Student: What surface of the target does this nanobody cover?

Tutor: The target is the phage-derived Gp49-like protein from Streptosporangiales, and the binder covers one face of a helix near its C-terminus, plus neighboring strands and loops. All structures here are computed, so every effect on binding is a prediction, not a measurement.

Student: The target sequence is: MRQELYDIELEPAVEAWLDTLSDRDHAAVEAAVERLAEFGDRMPYGHARDLGDGLWELRFDISRHSVRLTYWLAEGRRAVLLTAFYKTRDRQPRDVERARKVMAECMAGGLEHGAAHRLYEGRG

The starting nanobody is: EVQLVESGGGLVQPGRSLTLSCAASGFISSTYLMGWYRQAPGKQRELVAAIWVKVLLYADSVKGRFTISRDNAKNSIYLQMNSLRPEDTALYYCAAGGPGSEFRYWGQGTQVTVSS

Backbone model:
């Protein structure tokens, strides 16, 4: 029974980033994304951080990198993955501002929005 | 529910300026995405500009010429259109979303015609 699962949608930059990952690193991303699909707005503390105004980030590690995968919970039980970046400093405001711009573009729509998003299905 | 009413359209000569206004009724805040679309005859509706919190979006065709702004006290957004060109001729629509939401509310449109 598939109750409470969110559809995971990918912005092109996230799709491209996923394509750069080894199978091992992708498996770690998949685990984090499946948790998001299951919990949505009920993500357990520590796995996601509220960046304000509806922008969120998933927090996890791959290999030796700390990953931040930003997302927005859109209507219709959809979670849109917006950007990915590696955490290298305590504050990375340019990365957050980039995510906010991508989120605004998603919300504003247009011919490329929605139609360009691919559903995340994992590798296995 | 939000209702949007546009005003400020008209007939102007190329190179001139216009300011469009969109007054919202009902509750909105800076966390609502708001923006302007336009549709010329025979063309699809296109995004012109949008504002959300501190983020500003502009179509490439209007960057440097158009400015979107918000006045929260008046529950309104504006589109300042400078250096108007004939290709800016269109019916301009105001749009608003809900909090953290895609556009859901639309105005009836205000006509802008740029002609000699």
């Amino acid at each position: 029974m598939r109750q409470e699962l969110y559809d995971i949608e990918l912005e092109p930059a996230v799709e491209a980033w996923l394509d750069t990952l080894s199978d091992r690193d992708h498996a770690a991303v998949e685990a984090a994304v499946e948790r998001l699909a299951e919990f949505g707005d009920r993500m357990p503390y520590g796995h996601a951080r509220d960046l304000g105004d509806g922008l969120w980030e998933l927090r996890f590690d791959i290999s030796r990198h700390s990953v931040r995968l930003t997302y927005w919970l859109a209507e219709g039980r959809r979670a849109v993955l917006l950007t990915a970046f590696y955490k290298t400093r305590d504050r990375q405001p340019r990365d957050v501002e980039r995510a906010r711009k991508v989120m605004a573009e998603c919300m504003a729509g247009g011919l490329e929005h929605g139609a360009a998003h691919r559903l995340y299905e994992g590798r296995g | 529910e939000v209702q949007l009413v546009e005003s400020g359209g008209g007939l102007v000569q190329p190179g001139r300026s216009l300011t469009l206004s969109c007054a919202a009724s009902g509750f909105i805040s800076s966390t609502y995405l708001m923006g302007w679309y336009r549709q010329a005859p025979g063309k699809q509706r296109e995004l012109v500009a949008a504002i959300w919190v501190k983020v500003l979006l502009y179509a490439d065709s209007v960057k440097g010429r158009f400015t979107i702004s918000r006045d929260n006290a008046k529950n309104s957004i504006y589109l300042q259109m400078n250096s108007l060109r004939p290709e800016d001729t269109a019916l301009y629509y105001c749009a608003a979303g809900g909090p953290g939401s895609e556009f859901r509310y639309w105005g009836q449109g205000t006509q802008v015609t740029v002609s000699s």

Numbering runs sequentially along each chain, without an antibody scheme. What happens with W52→Y + L57→Y in CDR2, joined by S101→I in CDR3?

Tutor: That design ranks far lower than the start, our baseline. Binder W52 originally nestles among target D53, R100, M103, A104 and M107, while L57 lies against the helix and S101 hydrogen-bonds to target E75. The variant has no reliable placement, and no single swap can be blamed.

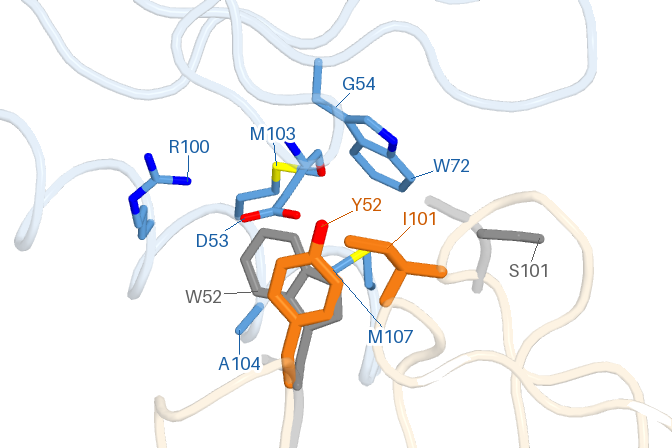
W52→Y + S101→I are overlaid on the baseline pose near target D53, W72 and M107, with old side chains gray, new ones orange and target residues blue. The close-ups each come from a single predicted structure, whose polar contacts are dashed; only those that persist from model to model count as bonds in the text.

Student: What about P99→A in CDR3?

Tutor: It scores level with the baseline, so proline stays. Neither side chain touches the target consistently.

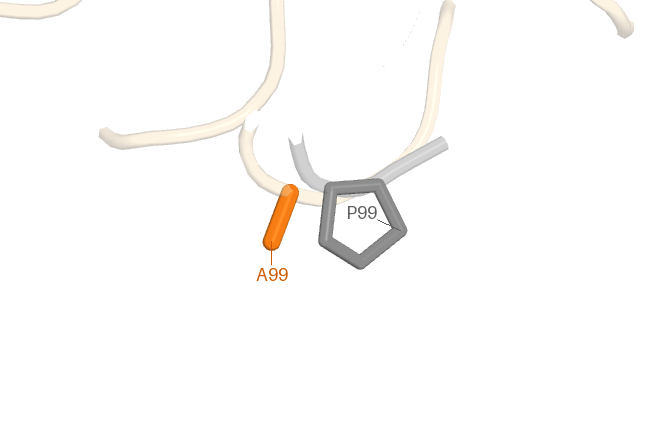
P99→A is shown with no target residue close enough to draw.

Student: And V53→A + E102→D, in CDR2 and CDR3?

Tutor: The pair underperforms in silico. Alanine only grazes target D53, where valine rests. Binder E102 lies against target W72 and M107 and forms a salt bridge with R78, whereas aspartate merely brushes them. Both swaps shorten side chains, so lost reach may be responsible.

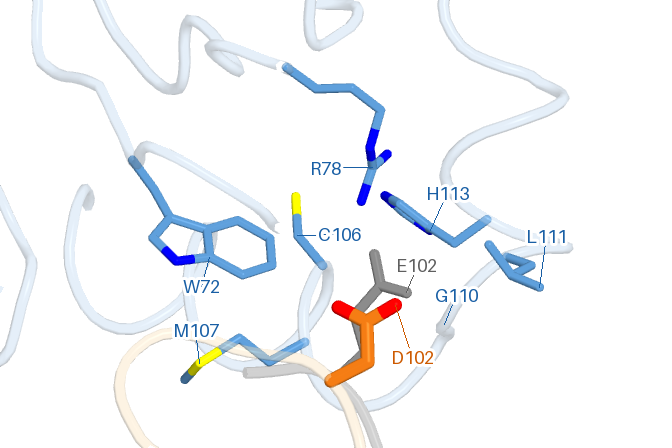
E102→D appears beside target W72, R78 and M107.

Student: How does L57→F fare alone?

Tutor: It is strongly disfavored by the calculation. Leucine fits against target K101, A104 and E105, but phenylalanine yields no dependable pose. Both are hydrophobic, which suggests that size and shape matter here.

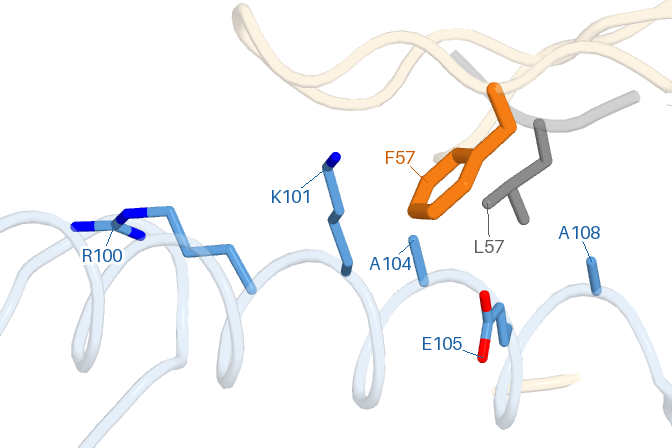
L57→F faces target K101, A104 and E105.

Student: What of G100→N + F103→H + R104→F, all in CDR3?

Tutor: They rank about even with the baseline and aren't kept. The binder gives up G100's backbone hydrogen bond to target W72, F103's contact with target A108 and R104's salt bridge to target E75. The new F104 settles on target M107 and A108, perhaps compensating.

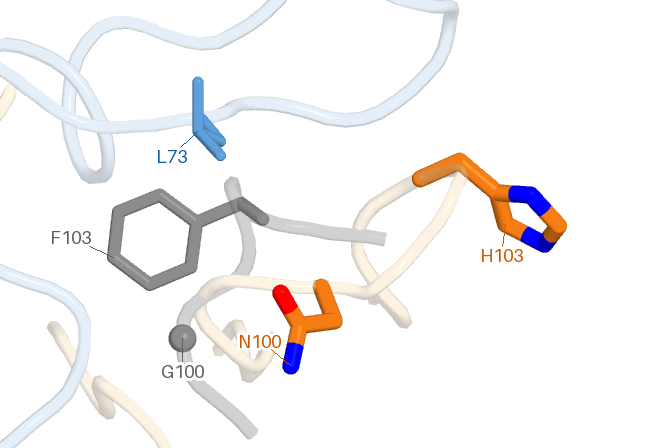
G100→N + F103→H appear near target L73, with the old binder overlaid on the new pose.

Student: And V53→G + G100→S + R104→F?

Tutor: The score is essentially unchanged, so the baseline stands. All three positions lose steady contact and the binder shifts. Its L33 now meets target A104 and its P99 backbone hydrogen-bonds to target W72, which may offset the losses.

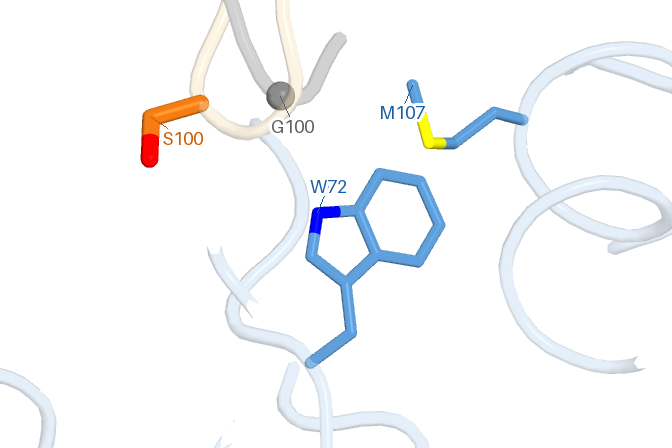
G100→S is drawn with target W72 and M107.

Student: What does L57→E do?

Tutor: It scores far below the baseline. Glutamate might seem a partner for target K101, yet no trustworthy pose emerges. Plausibly, a charge sits poorly against target A104 and beside the acidic E105.

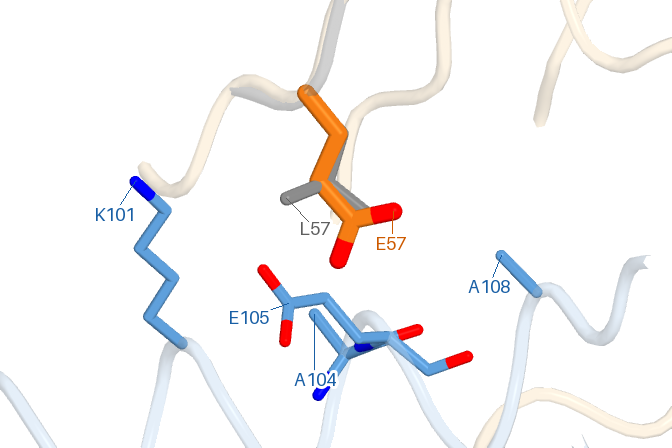
L57→E is overlaid on the baseline pose near target K101, A104 and E105.

Student: How about L57→N + E102→D + R104→T?

Tutor: This design is markedly inferior by the score. It replaces the helix-facing leucine and the salt-bridge partners of target R78 and E75. Without a credible pose, the new contacts are unknown.

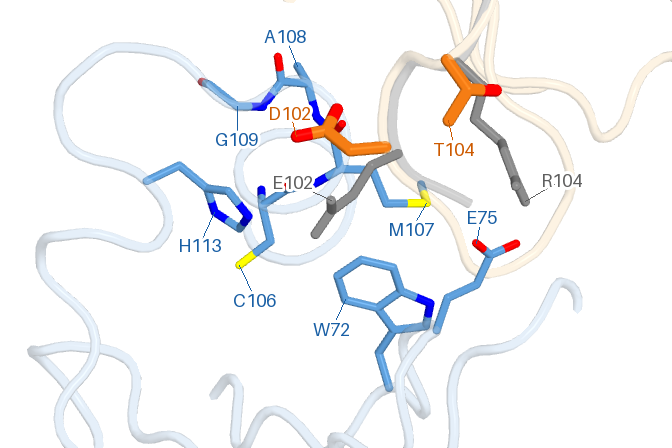
E102→D + R104→T are overlaid on the baseline pose near target W72, E75 and M107.

Student: And L33→Y + L57→Y, which brings in CDR1?

Tutor: It ranks much lower. Binder L33 normally covers target M107 and A108, and the variant cannot be placed with confidence. The tyrosines may crowd the helix, in keeping with L57→F, but L33→Y is not isolated.

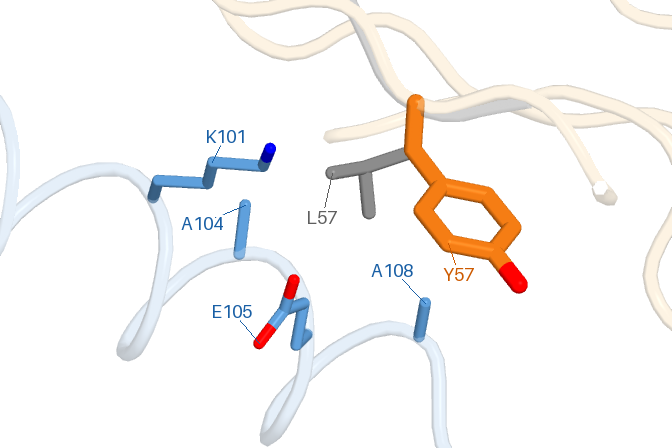
L57→Y is overlaid on the baseline pose beside target K101, A104 and E105.

Student: What comes of T31→R + G100→K + F103→W?

Tutor: The calculation disfavors it. In CDR1, arginine skims target D53 just as threonine does. Lysine leans on target E75, replacing glycine's bond to target W72, and tryptophan adds a hydrogen bond to the target A108 backbone. Lost contacts from binder V53, S101 and E102 may outweigh those gains.

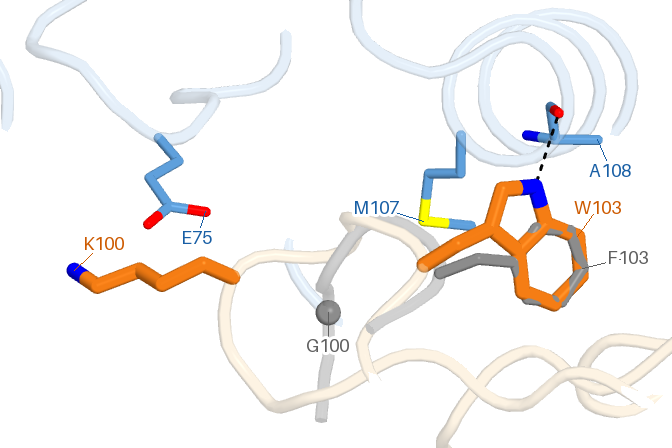
G100→K + F103→W appear near target E75, M107 and A108, with the old binder superimposed.

Student: And E102→D + F103→R + R104→F?

Tutor: That scores below the baseline, still the starting design. Binder F104 reaches target M107 and A108, but the new arginine finds no steady partner and the salt bridges to target R78 and E75 vanish. The binder slides, moving its L33 and Y37 toward target A104.

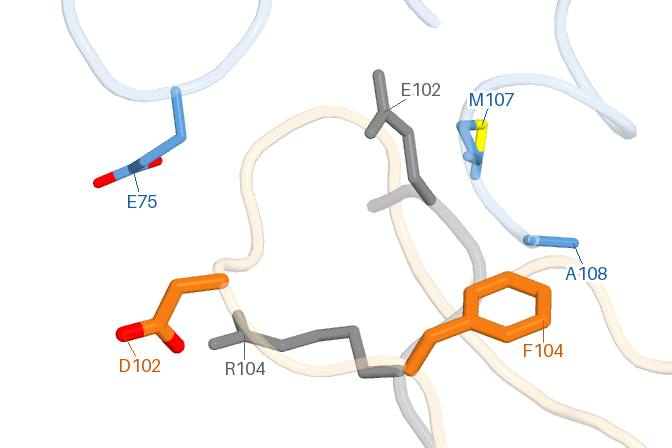
E102→D + R104→F appear by target E75, M107 and A108, with the old binder superimposed.

Student: What about K54→D + F103→Y, in CDR2 and CDR3?

Tutor: This design ranks higher and becomes the baseline. Binder K54 has no steady partner, whereas aspartate forms a salt bridge with target R100. Tyrosine keeps phenylalanine's contact with target A108. The new charge pairing is an appealing explanation, though the swaps arrive together.

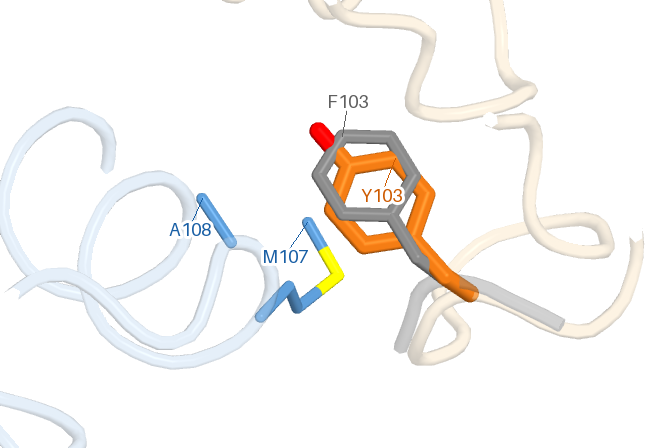
F103→Y is shown beside target M107 and A108.

Student: How does W52→G do?

Tutor: It underperforms severely in silico. Tryptophan spans target D53, R100, M103, A104 and M107, while glycine leaves no side chain there and gives no reliable pose. That broad ring probably anchors the interface.

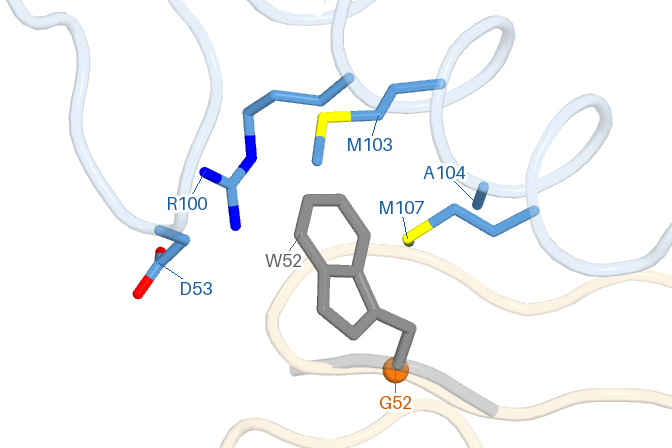
W52→G is overlaid on the baseline pose among target D53, R100, M103, A104 and M107.

Student: And V53→G + G100→N + E102→D?

Tutor: They score far below the baseline. Glycine releases target D53, asparagine only brushes target W72 and E75, and aspartate loses the bridge to target R78 while staying near the like-charged E75. Binder D54 also parts from target R100, so both loops appear to loosen.

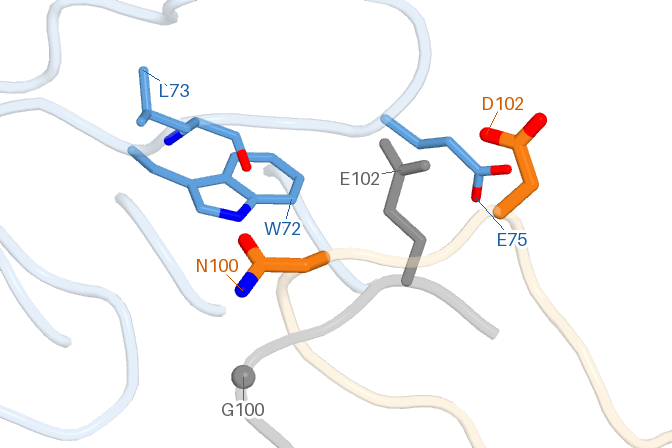
G100→N + E102→D appear near target W72, L73 and E75, with the old binder superimposed.

Student: What does Y103→H give?

Tutor: It outperforms the baseline in silico and is carried forward. Unlike tyrosine on target A108, histidine makes no lasting contact. Elsewhere, binder L33, L47 and E102 gain contacts with target A104, A108 and L111, respectively, and binder E102 no longer crowds target E75. That resettling may help, but a hydrogen bond and a salt bridge also disappear, so the contacts explain this only partly.

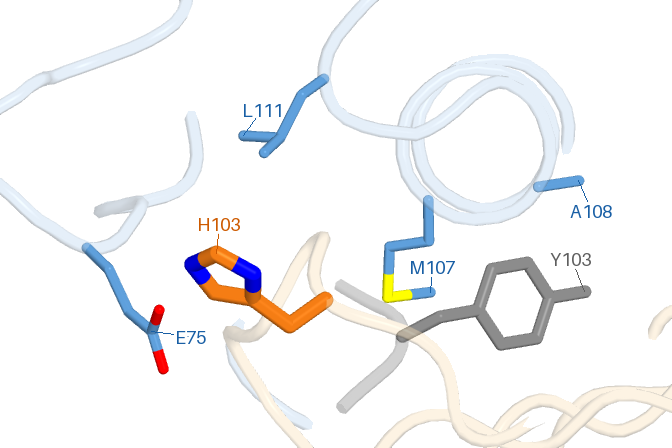
Y103→H is drawn with target E75, M107, A108 and L111.

Student: And G97→R + P99→A + E102→D, within CDR3?

Tutor: The calculation heavily disfavors them. In the baseline, only E102 of these three steadily engages the target, at W72, R78, G110 and L111. The variant has no convincing pose, leaving the cause open.

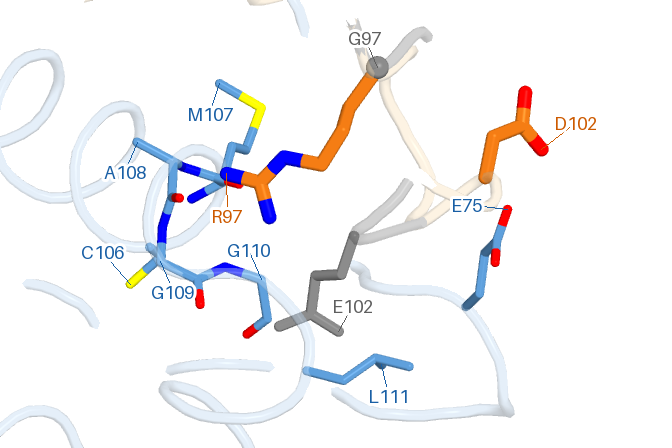
G97→R + E102→D are overlaid on the baseline pose near target E75, M107 and L111.

Student: How about G97→R + G100→S + R104→F?

Tutor: This design is superior by the score and becomes the baseline. Where glycine has no steady contact, arginine lies along target M107 and hydrogen-bonds to its backbone, a role suited to a long chain with a polar tip. Serine just grazes target E75, and binder position 104 trades a hydrogen bond to the target A108 backbone for contact with G110. The credit belongs to the combination.

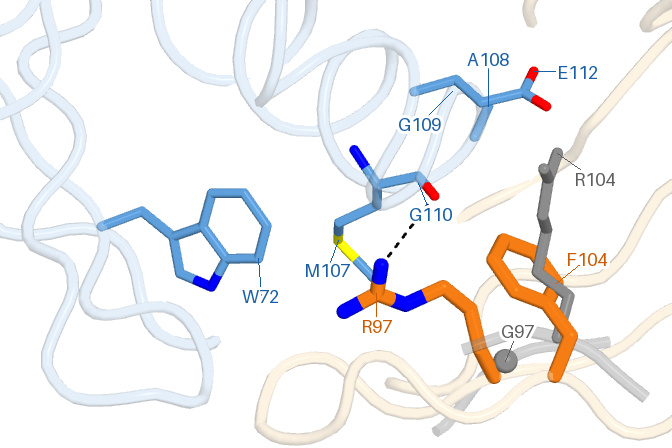
G97→R + R104→F are shown near target M107, A108 and G110.

Student: What happens with W52→F + L57→P + S100→V?

Tutor: It ranks far lower. The smaller ring no longer reaches target R100, proline retains only a faint touch on target E105, and binder D54 loses its salt bridge. Valine gains packing and a backbone hydrogen bond with target E75, apparently too little to offset the CDR2 losses.

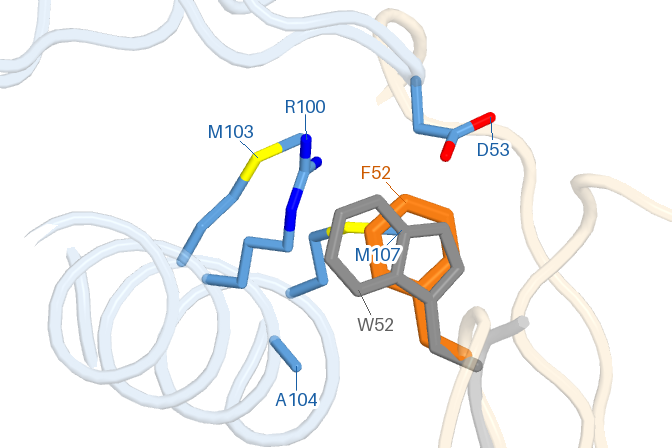
W52→F appears among target D53, R100, M103, A104 and M107.

Student: And E102→D by itself?

Tutor: It roughly ties the baseline, so glutamate stays. Aspartate preserves the backbone hydrogen bond to target E75, the salt bridge with R78 and the contact with L111, though it sits near E75's negative charge. The shorter acid is tolerated here, which cautions against blaming it for the earlier combinations.

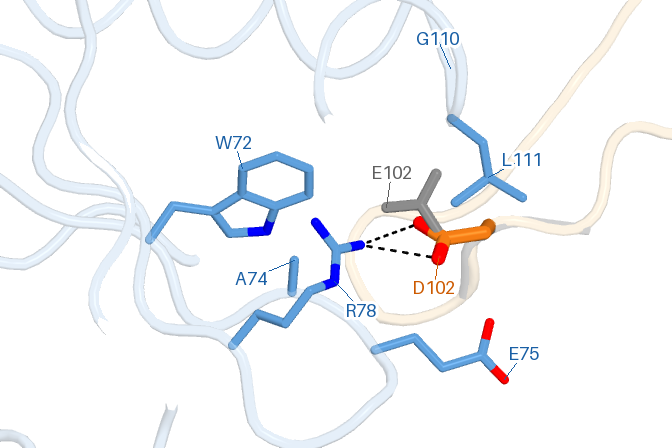
E102→D is drawn with target E75, R78 and L111.

Student: Which design comes out best overall?

Tutor: The one carrying K54→D + G97→R + G100→S + F103→H + R104→F. It ranks far higher than the start, with a confidently predicted interface.

Its sequence is: EVQLVESGGGLVQPGRSLTLSCAASGFISSTYLMGWYRQAPGKQRELVAAIWVDVLLYADSVKGRFTISRDNAKNSIYLQMNSLRPEDTALYYCAARGPSSEHFYWGQGTQVTVSS

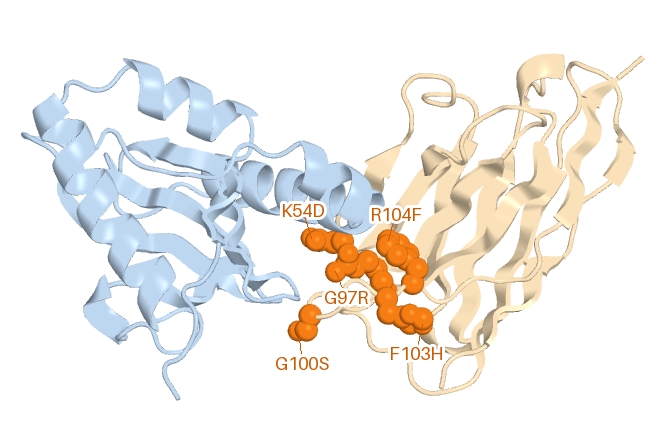
The whole final complex shows the target in pale blue, the binder in pale orange and the side chains changed from the start as orange spheres.

Student: So what does this target want from a binder?

Tutor: The predictions favor a close hydrophobic fit along its helix. The clearest evidence is for the binder's broad W52 ring against target M103, A104 and M107, and its aliphatic L57 against target K101, A104 and E105. Binder L33, V55 and framework L47 extend that patch, while framework Y37 hydrogen-bonds to the target A108 backbone.

Around this core, the favored design places acids at binder positions 54 and 102, opposite target R100 and R78. Histidine is preferred to tyrosine at binder position 103, and the binder's R97, S100 and F104 are favored as a set.

The predictions argue against stripping away the binder's W52 ring or making its L57 aromatic or acidic, and they disfavor designs that gain CDR3 contacts while giving up CDR2's hold on the helix.